Side-chain replacements in a nanobody against a Desulfobotulus anti-sigma factor antagonist

Target, the anti-sigma factor antagonist from Desulfobotulus (possibly a single domain of it): MLDIRRQNINQVEILHLQGVLNAETSPLLEEVLQQISQMPLPMVLLCVEDLEYISSAGMGCFIGAIGSIRKKGGDLRFAGMQPRVKRIFTLLDMEDFFPQFDSMEKGLASFSEGQ

Starting binder, a 122-residue nanobody (VHH): QVQLQESGGGLVQAGGSLRLSCAASGTTLSLGVTGWYRQAPGKERELVASIGILGRTKYADSVKGRFTISRDNAKNTVYLQMNSLKPEDTAVYYCAVLTLPPGAAVGLVEYWGQGTQVTVSS

Backbone model:
Amino acid sequence: MLDIRRQNINQVEILHLQGVLNAETSPLLEEVLQQISQMPLPMVLLCVEDLEYISSAGMGCFIGAIGSIRKKGGDLRFAGMQPRVKRIFTLLDMEDFFPQFDSMEKGLASFSEGQ
Amino acid sequence: QVQLQESGGGLVQAGGSLRLSCAASGTTLSLGVTGWYRQAPGKERELVASIGILGRTKYADSVKGRFTISRDNAKNTVYLQMNSLKPEDTAVYYCAVLTLPPGAAVGLVEYWGQGTQVTVSS
Repeated sequence: MLDIRRQNINQVEILHLQGVLNAETSPLLEEVLQQISQMPLPMVLLCVEDLEYISSAGMGCFIGAIGSIRKKGGDLRFAGMQPRVKRIFTLLDMEDFFPQFDSMEKGLASFSEGQ
Repeated sequence: QVQLQESGGGLVQAGGSLRLSCAASGTTLSLGVTGWYRQAPGKERELVASIGILGRTKYADSVKGRFTISRDNAKNTVYLQMNSLKPEDTAVYYCAVLTLPPGAAVGLVEYWGQGTQVTVSS
């Protein structure tokens, strides 16, 4: 089961992910990210402190979304990655591609400092 | 069921070329780090070249400028173009991918092919 809670702060779309991101649940996230990617300047922060699992389908969802978002000059960033998930990104040589932050507050601040 | 199938090996004279293919089923190579490894008799298996999720490539110093790794996402296949082959390139070549497994499991796995022999004669 995947729960997605959405809020907007300072023009940043914040998505709080809770549960499991796999082939059965990733369509829920894909739909939300596709809607956001249609915005003129999509700025997305994924808060993943409660994300328990990622499958290859879940990774594909992130890769597909960030490509579309960056084409418009936006970005997709992460906050609150659990150590196990962070290690997966490191071992896949992805840690520099996906900006990640320890907290939602730091992730939000990152969008203002790049202005 | 994940399977990696290498092809394109064989016997070739020094200075010649070969193109190795690694076709995958049961996993998507663009969602993992795929590498070509080689092992000559009596030697340890070594990384020859790798291609990452975002297309970033890496090469062993001994093959830089002669070998090129590439990926065709539509065919779910990774290639190794080997030019200017030397007898020292003689080895069994293996394709391997480091990826998240299909399904709900957490953690990375490595899948390996069976290998294809490359023999470079002088």

The site was a largely hydrophobic surface formed by the target's helical residues S56, M59, G60, I63, I88, L91, L92, M94 and F97, with S55 and D93 in adjoining loops. From the binder's CDR1, L31 lay against target S56 and G60, and V33 against L92. In CDR2, I53 met target I63, L92 and M94, L54 met M94 and F97, and R56 and K58 formed salt bridges with D93. In CDR3, L100 covered target S55, S56, M59 and I88, V106 reached Y53 and R84, and L108 rested on I88, L91 and L92.

Residues are numbered sequentially along each chain, not by an antibody scheme. None of these binders was made or assayed; all structures and outcomes were computed. Every replacement was in the binder, and each mutant was built on and compared with the working design, the best one up to that point.

Mutant 1. With L54F in CDR2 and G103H in CDR3, predicted affinity rose. The phenylalanine kept the leucine's contacts with target M94 and F97 and added I63 and F98, a hydrophobic group well suited to an aromatic ring. H103 only grazed target N22, A23 and S55, where glycine had grazed S55, and binder A105 came to rest on target Y53. The wider packing at 54 was a plausible cause, though the replacements were not separated. This became the working design.

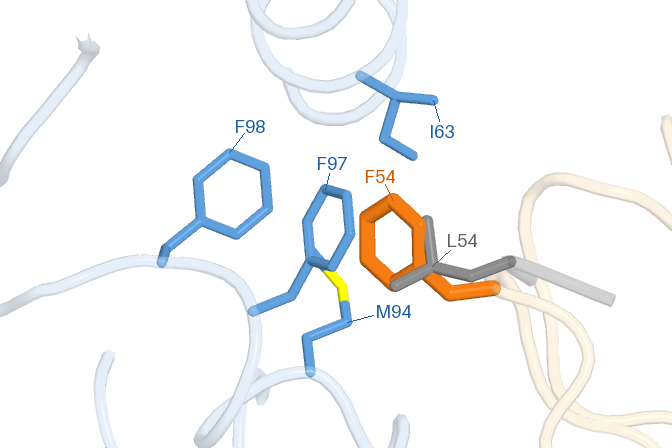
L54F with target I63, M94, F97 and F98; in the close-ups the old side chain is gray, the new one orange and the target's residues blue. Each close-up shows one of several predicted models, with close polar atoms joined by dashes; a bond that most other predictions lack is treated as absent in the text.

Mutant 2. L100F, in CDR3, underperformed in silico and was not kept. The ring met the same target residues as the leucine (I54, S55, S56, M59, I88 and L92), but the backbone hydrogen bond from this position to target S56 disappeared. The extra bulk found no new partner and may have nudged the loop out of place.

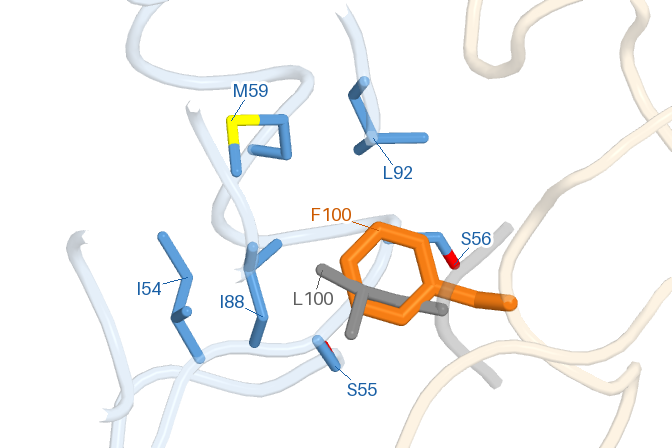
L100F among target I54, S55, S56, M59, I88 and L92.

Mutant 3. Combining L31K and G32L in CDR1 with I53T in CDR2 had a strongly negative predicted effect. No reliable complex emerged, so the new contacts were unknown. Previously L31 had lain on target S56 and G60, G32 had brushed L92, and I53 had met I63, L92 and M94. A charge, a bulkier residue and a hydroxyl all arrived at a mostly nonpolar surface, and any of them could have been responsible. The working design stayed.

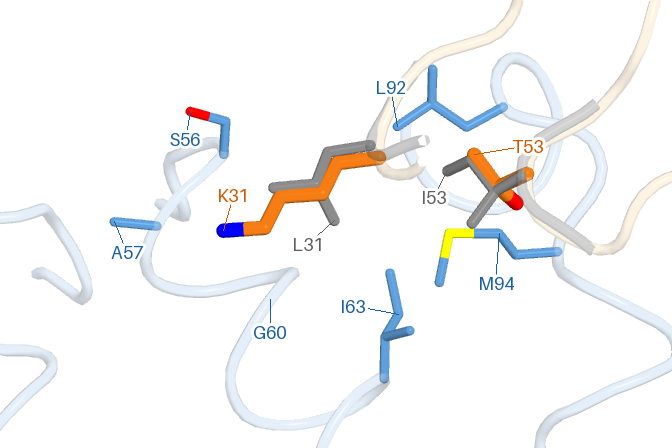
I53T and L31K, laid onto the earlier design's pose, near target S56, G60, I63, L92 and M94.

Mutant 4. I53Q in CDR2 together with P101Y in CDR3 made the nanobody much less likely to bind, by the model, and left its placement uncertain. Glutamine put a polar amide where isoleucine had faced target I63, L92 and M94. P101 had formed a main-chain hydrogen bond with the backbone of target S56, and its ring may have held the loop in shape for that bond. Either loss could have mattered, and both replacements were dropped.

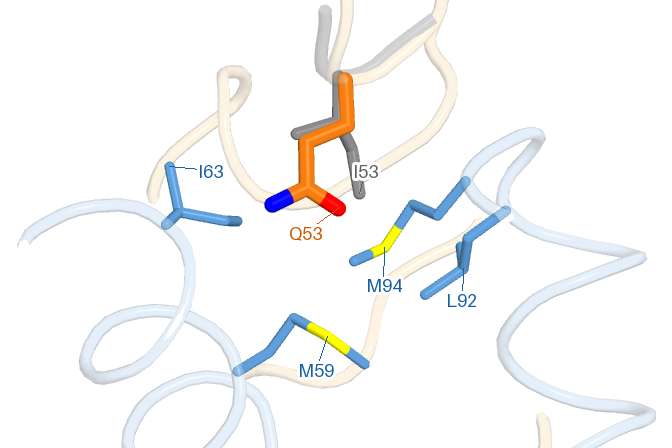
I53Q, superposed on the earlier design's pose, with target M59, I63, L92 and M94.

Mutant 5. F54M with H103Q left predicted affinity about level. Methionine held on to target I63 and F97 but gave up M94 and F98, while glutamine lost the histidine's faint contacts with target N22, A23 and S55. Apparently a flexible hydrophobic chain could stand in for the ring, and the contacts at 103 counted for little, although offsetting effects were possible. The working design kept F54 and H103.

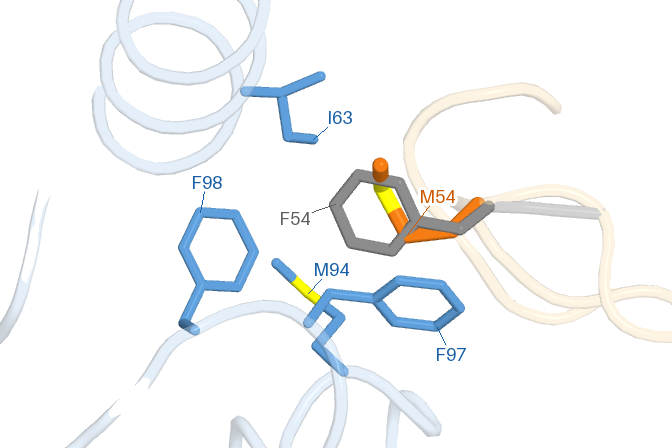
F54M beside target I63, M94, F97 and F98.

Mutant 6. G32N alone, in CDR1, sent predicted affinity sharply down. The glycine had only brushed target L92, yet the mutant could not be placed with confidence. So light a contact did not explain the loss. There may have been no room for a side chain, or the loop may have needed backbone angles that glycine adopts most easily. Either reading would also fit mutant 3, which carried G32L. Glycine was retained.

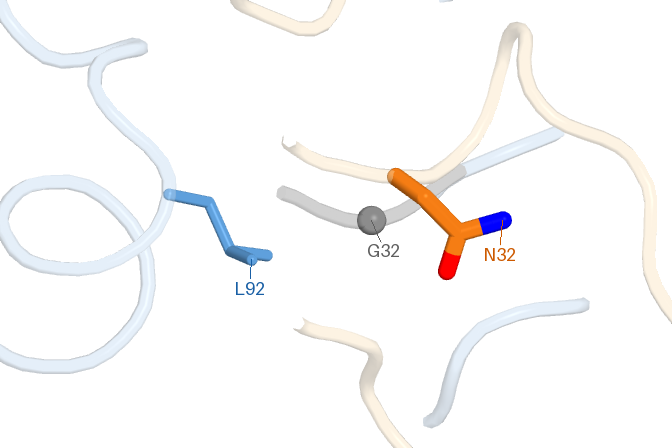
G32N next to target L92.

Mutant 7. The CDR1 pair L31Y and V33T underperformed the working design in silico. Tyrosine kept target G60 but traded S56 for I63, and threonine barely reached target L92, against which valine had been seated. Threonine is close to valine in shape, but its hydroxyl is a poor partner for a leucine side chain. That loosening or the shift at 31 could have caused the decline, and neither replacement was carried forward.

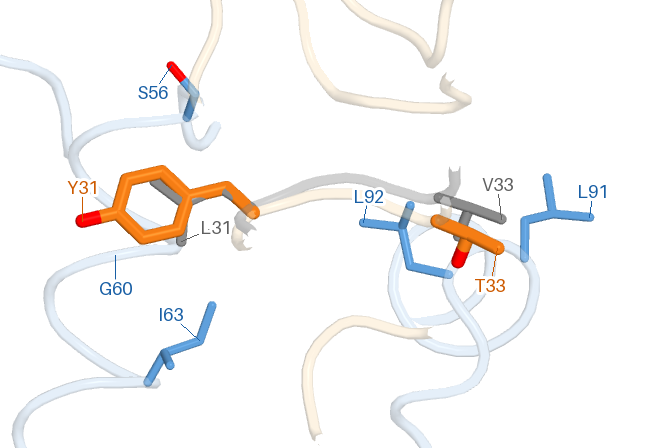
L31Y and V33T with target S56, G60, I63, L91 and L92.

Mutant 8. For F54W in CDR2 with A104H and L108A in CDR3, the predicted effect was large and negative, with no dependable binding geometry. Tryptophan may have been too big for the space F54 occupied among target I63, M94, F97 and F98. Alanine removed most of the side chain that had covered target I88, L91 and L92, whereas A104 had merely skimmed S55. Crowding and lost packing could not be told apart, and the mutant was set aside.

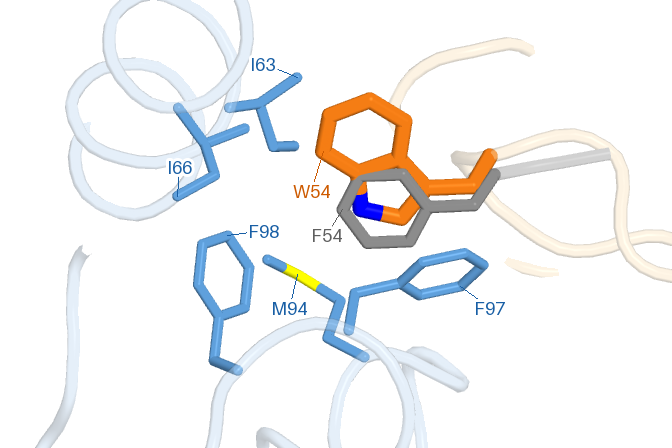
F54W near target I63, I66, M94, F97 and F98.

Mutant 9. Predicted affinity fell steeply when F54Y was paired with H103W, and the complex was poorly defined. Tyrosine added a hydroxyl to a ring surrounded by target I63, M94, F97 and F98, whose side chains offer little hydrogen bonding. Tryptophan added bulk where histidine had lightly touched target N22, A23 and S55. Both were plausible liabilities, and the working design was unchanged.

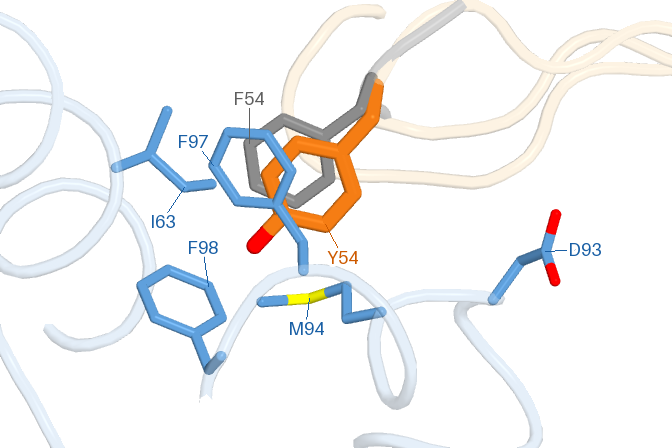
F54Y, overlaid on the earlier design's pose, with target I63, D93, M94, F97 and F98.

Mutant 10. A nanobody carrying F54W, L100Y and P102S was far less likely to bind, by the model. It gave no trustworthy pose and was discarded. Both F54 and L100, which had packed broadly against the target, were enlarged at once. Before the change, L100 and P102 had also made backbone hydrogen bonds to target S56 and S55, respectively. Serine can make the same backbone bond but lacks proline's rigidity. No single replacement could be blamed.

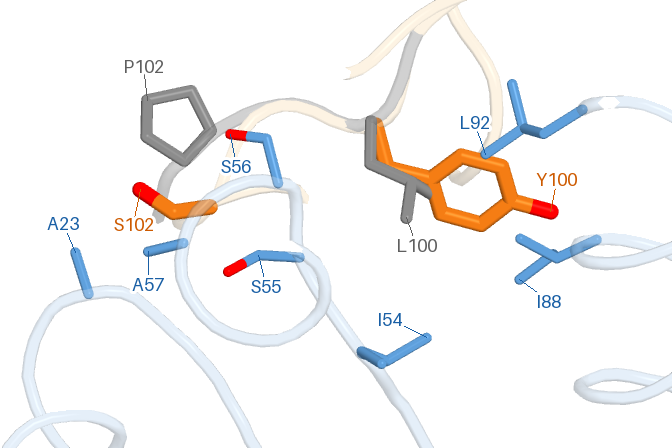
L100Y and P102S, placed on the earlier design's pose, near target I54, S55, S56, I88 and L92.

Mutant 11. I53P, in CDR2, outperformed the working design in silico and took its place. Isoleucine had met target I63, L92 and M94, but proline kept only M94, so the contacts did not account for the gain. Proline is compact and nonpolar and restricts the backbone, and it may have steadied CDR2 in a shape that suited this surface.

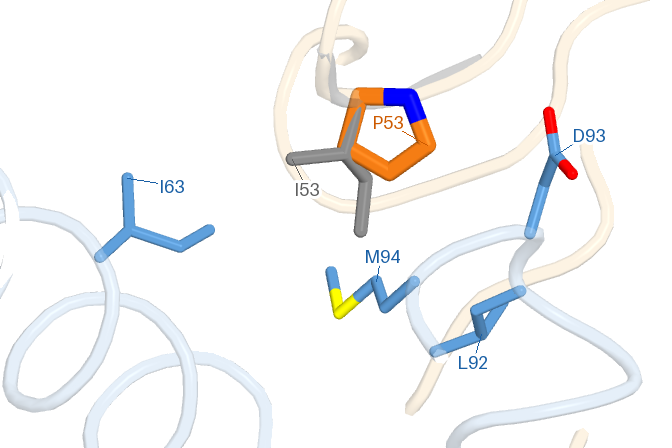
I53P with target I63, L92, D93 and M94.

Mutant 12. The predicted effect of A105G with V106S, both in CDR3, was positive. A105 had been skimming target Y53, I54 and S55, and glycine skimmed only Y53. V106 by then had no lasting contact, and serine just reached target Y53. These small shifts explained little. Removing exposed hydrophobic surface or freeing the loop may have helped. Both replacements entered the working design.

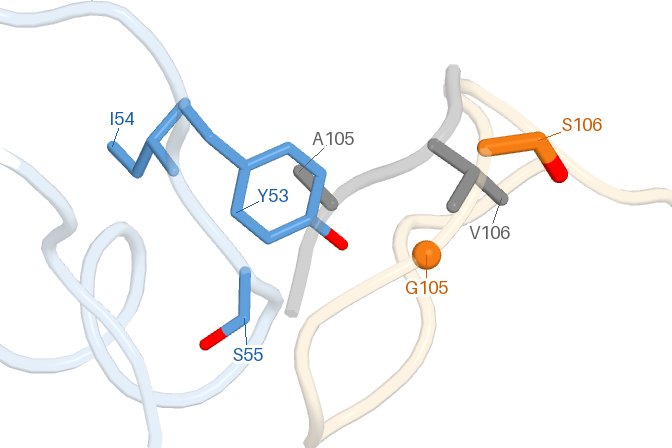
V106S and A105G beside target Y53, I54 and S55.

Mutant 13. With L100Y as the only replacement, predicted affinity dropped heavily and the binding mode became uncertain. Leucine had fitted among target I54, S55, S56, M59, I88 and L92. Together with the milder loss from phenylalanine in mutant 2, this suggested a space that suited a branched aliphatic chain, took a ring poorly and took a hydroxyl-bearing ring worse still. L100 stayed.

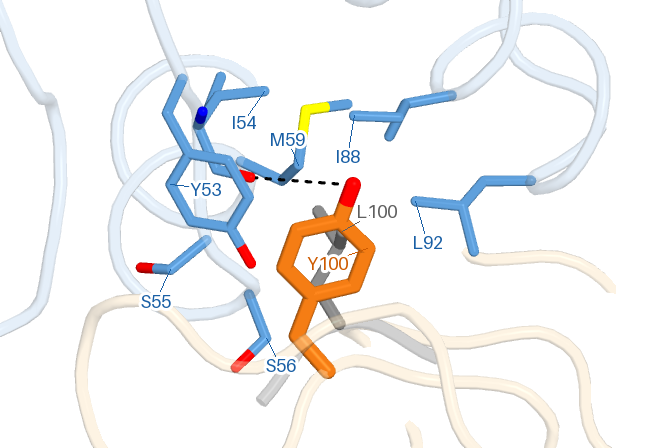
L100Y among target Y53, I54, S55, S56, M59, I88 and L92.

Mutant 14. L31F in CDR1, with P101S and L108R in CDR3, underperformed by a wide margin in silico. No convincing complex was obtained. Phenylalanine enlarged the residue that had lain on target S56 and G60, and serine loosened the backbone that had bonded to target S56. Arginine brought a charge to the hydrophobic patch of target I88, L91 and L92. The individual costs were unresolved, and all were dropped.

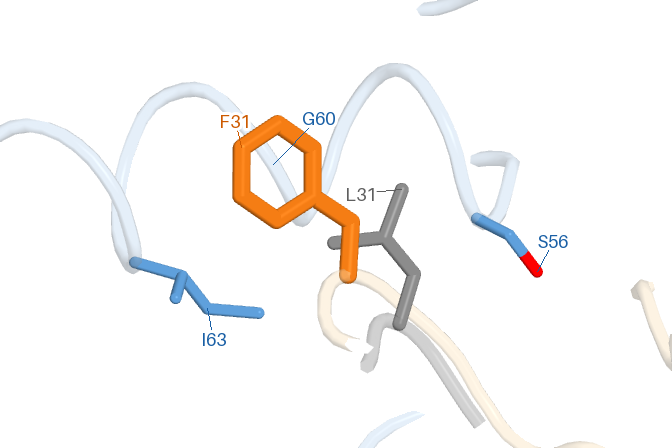
L31F near target S56, G60 and I63.

Mutant 15. G52S in CDR2 and L98I in CDR3 made binding less likely, by the model. Serine pressed against target D93, which glycine had only grazed. Isoleucine lost the leucine's packing on target L91 and barely reached L92. Branching nearer the backbone may have cost useful reach, or serine may have crowded the aspartate. The working design kept G52 and L98.

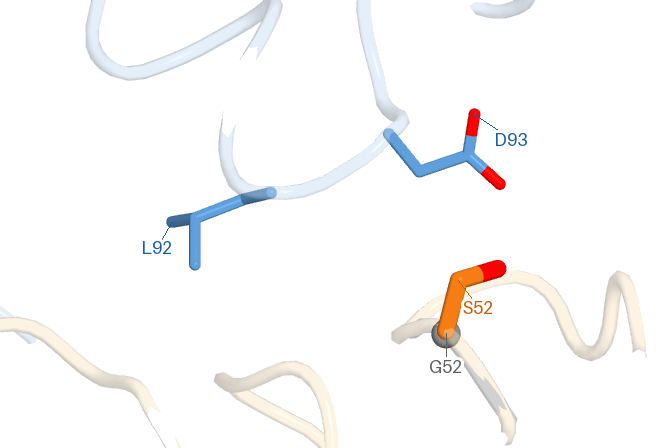
G52S next to target L92 and D93.

Mutant 16. Predicted affinity rose with F54M in CDR2 plus A104G and G107E in CDR3. Methionine kept target I63, F97 and F98 while releasing I66 and M94. Position 104 moved its faint contact from target Y53 to S55, and E107, like the glycine before it, had no stable partner. Elsewhere, binder P53 gained target L92, K58 regained its salt bridge with target D93, and L100 lost target L92. CDR2 may have settled more favorably, but F54M had been part of a neutral pair in mutant 5 and could not be credited alone. All three replacements were carried forward.

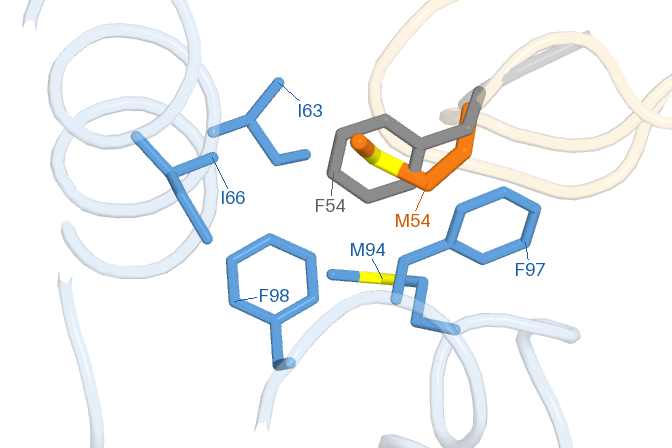
F54M with target I63, I66, M94, F97 and F98.

Mutant 17. P53L, in CDR2, had a strongly negative predicted effect and was rejected. Leucine met target L92 and M94 just as proline had, but other contacts gave way: binder L31 left target G60, M54 left target I63, and R56 stopped packing on target F97. The larger, less constrained residue probably shifted its neighbors. This agreed with mutant 11, where proline had also been preferred to a branched aliphatic residue.

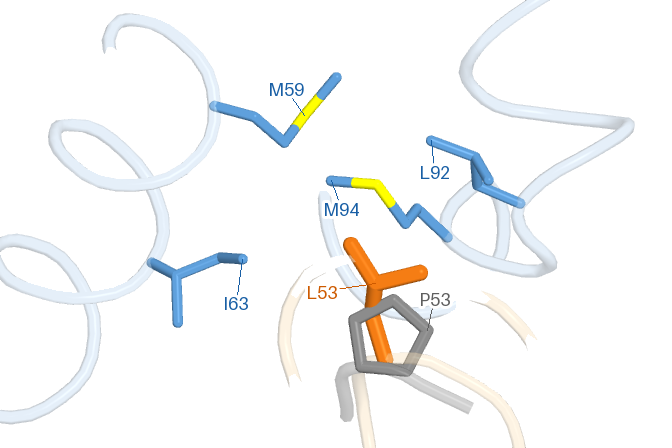
P53L beside target M59, I63, L92 and M94.

The best design overall was mutant 16, which carried I53P, L54M, G103H, A104G, A105G, V106S and G107E relative to the start. It far outperformed the starting nanobody in silico, and its interface was modelled with confidence.

Final sequence: QVQLQESGGGLVQAGGSLRLSCAASGTTLSLGVTGWYRQAPGKERELVASIGPMGRTKYADSVKGRFTISRDNAKNTVYLQMNSLKPEDTAVYYCAVLTLPPHGGSELVEYWGQGTQVTVSS

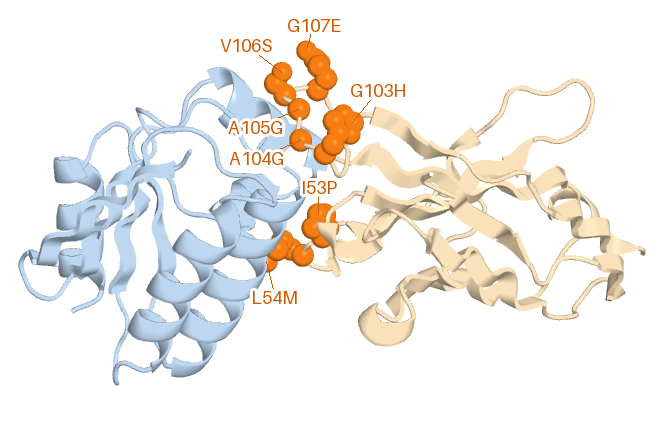
The whole final complex, with the target pale blue, the binder pale orange and the side chains that differ from the start as orange spheres.

The predictions favored a binder that covered this target's hydrophobic surface with medium-sized nonpolar side chains. In CDR3, that meant leucine at 100 against target I54, S55, S56, M59 and I88, and leucine at 108 against target I88, L91 and L92. In CDR2, it meant proline at 53 over target L92 and M94, and methionine or phenylalanine at 54 against target I63, F97 and F98. In CDR1, L31 on target G60 and V33 on target L92 flanked a glycine at 32. Charge was placed where it had a partner, with binder R56 bridging to target D93 and D96 and binder K58 to D93, though neither was varied. The loosely engaged stretch from binder 103 to 107 accepted small or polar residues.

The clearest things to avoid, according to the predictions, were phenylalanine or tyrosine at binder 100, asparagine at 32 and leucine at 53. Tryptophan or tyrosine at 54, polar residues at 33 or 53, and replacements of L31, G52, L98, P101, P102 or L108 appeared only in unfavorable combinations, so the case against each of them was less certain.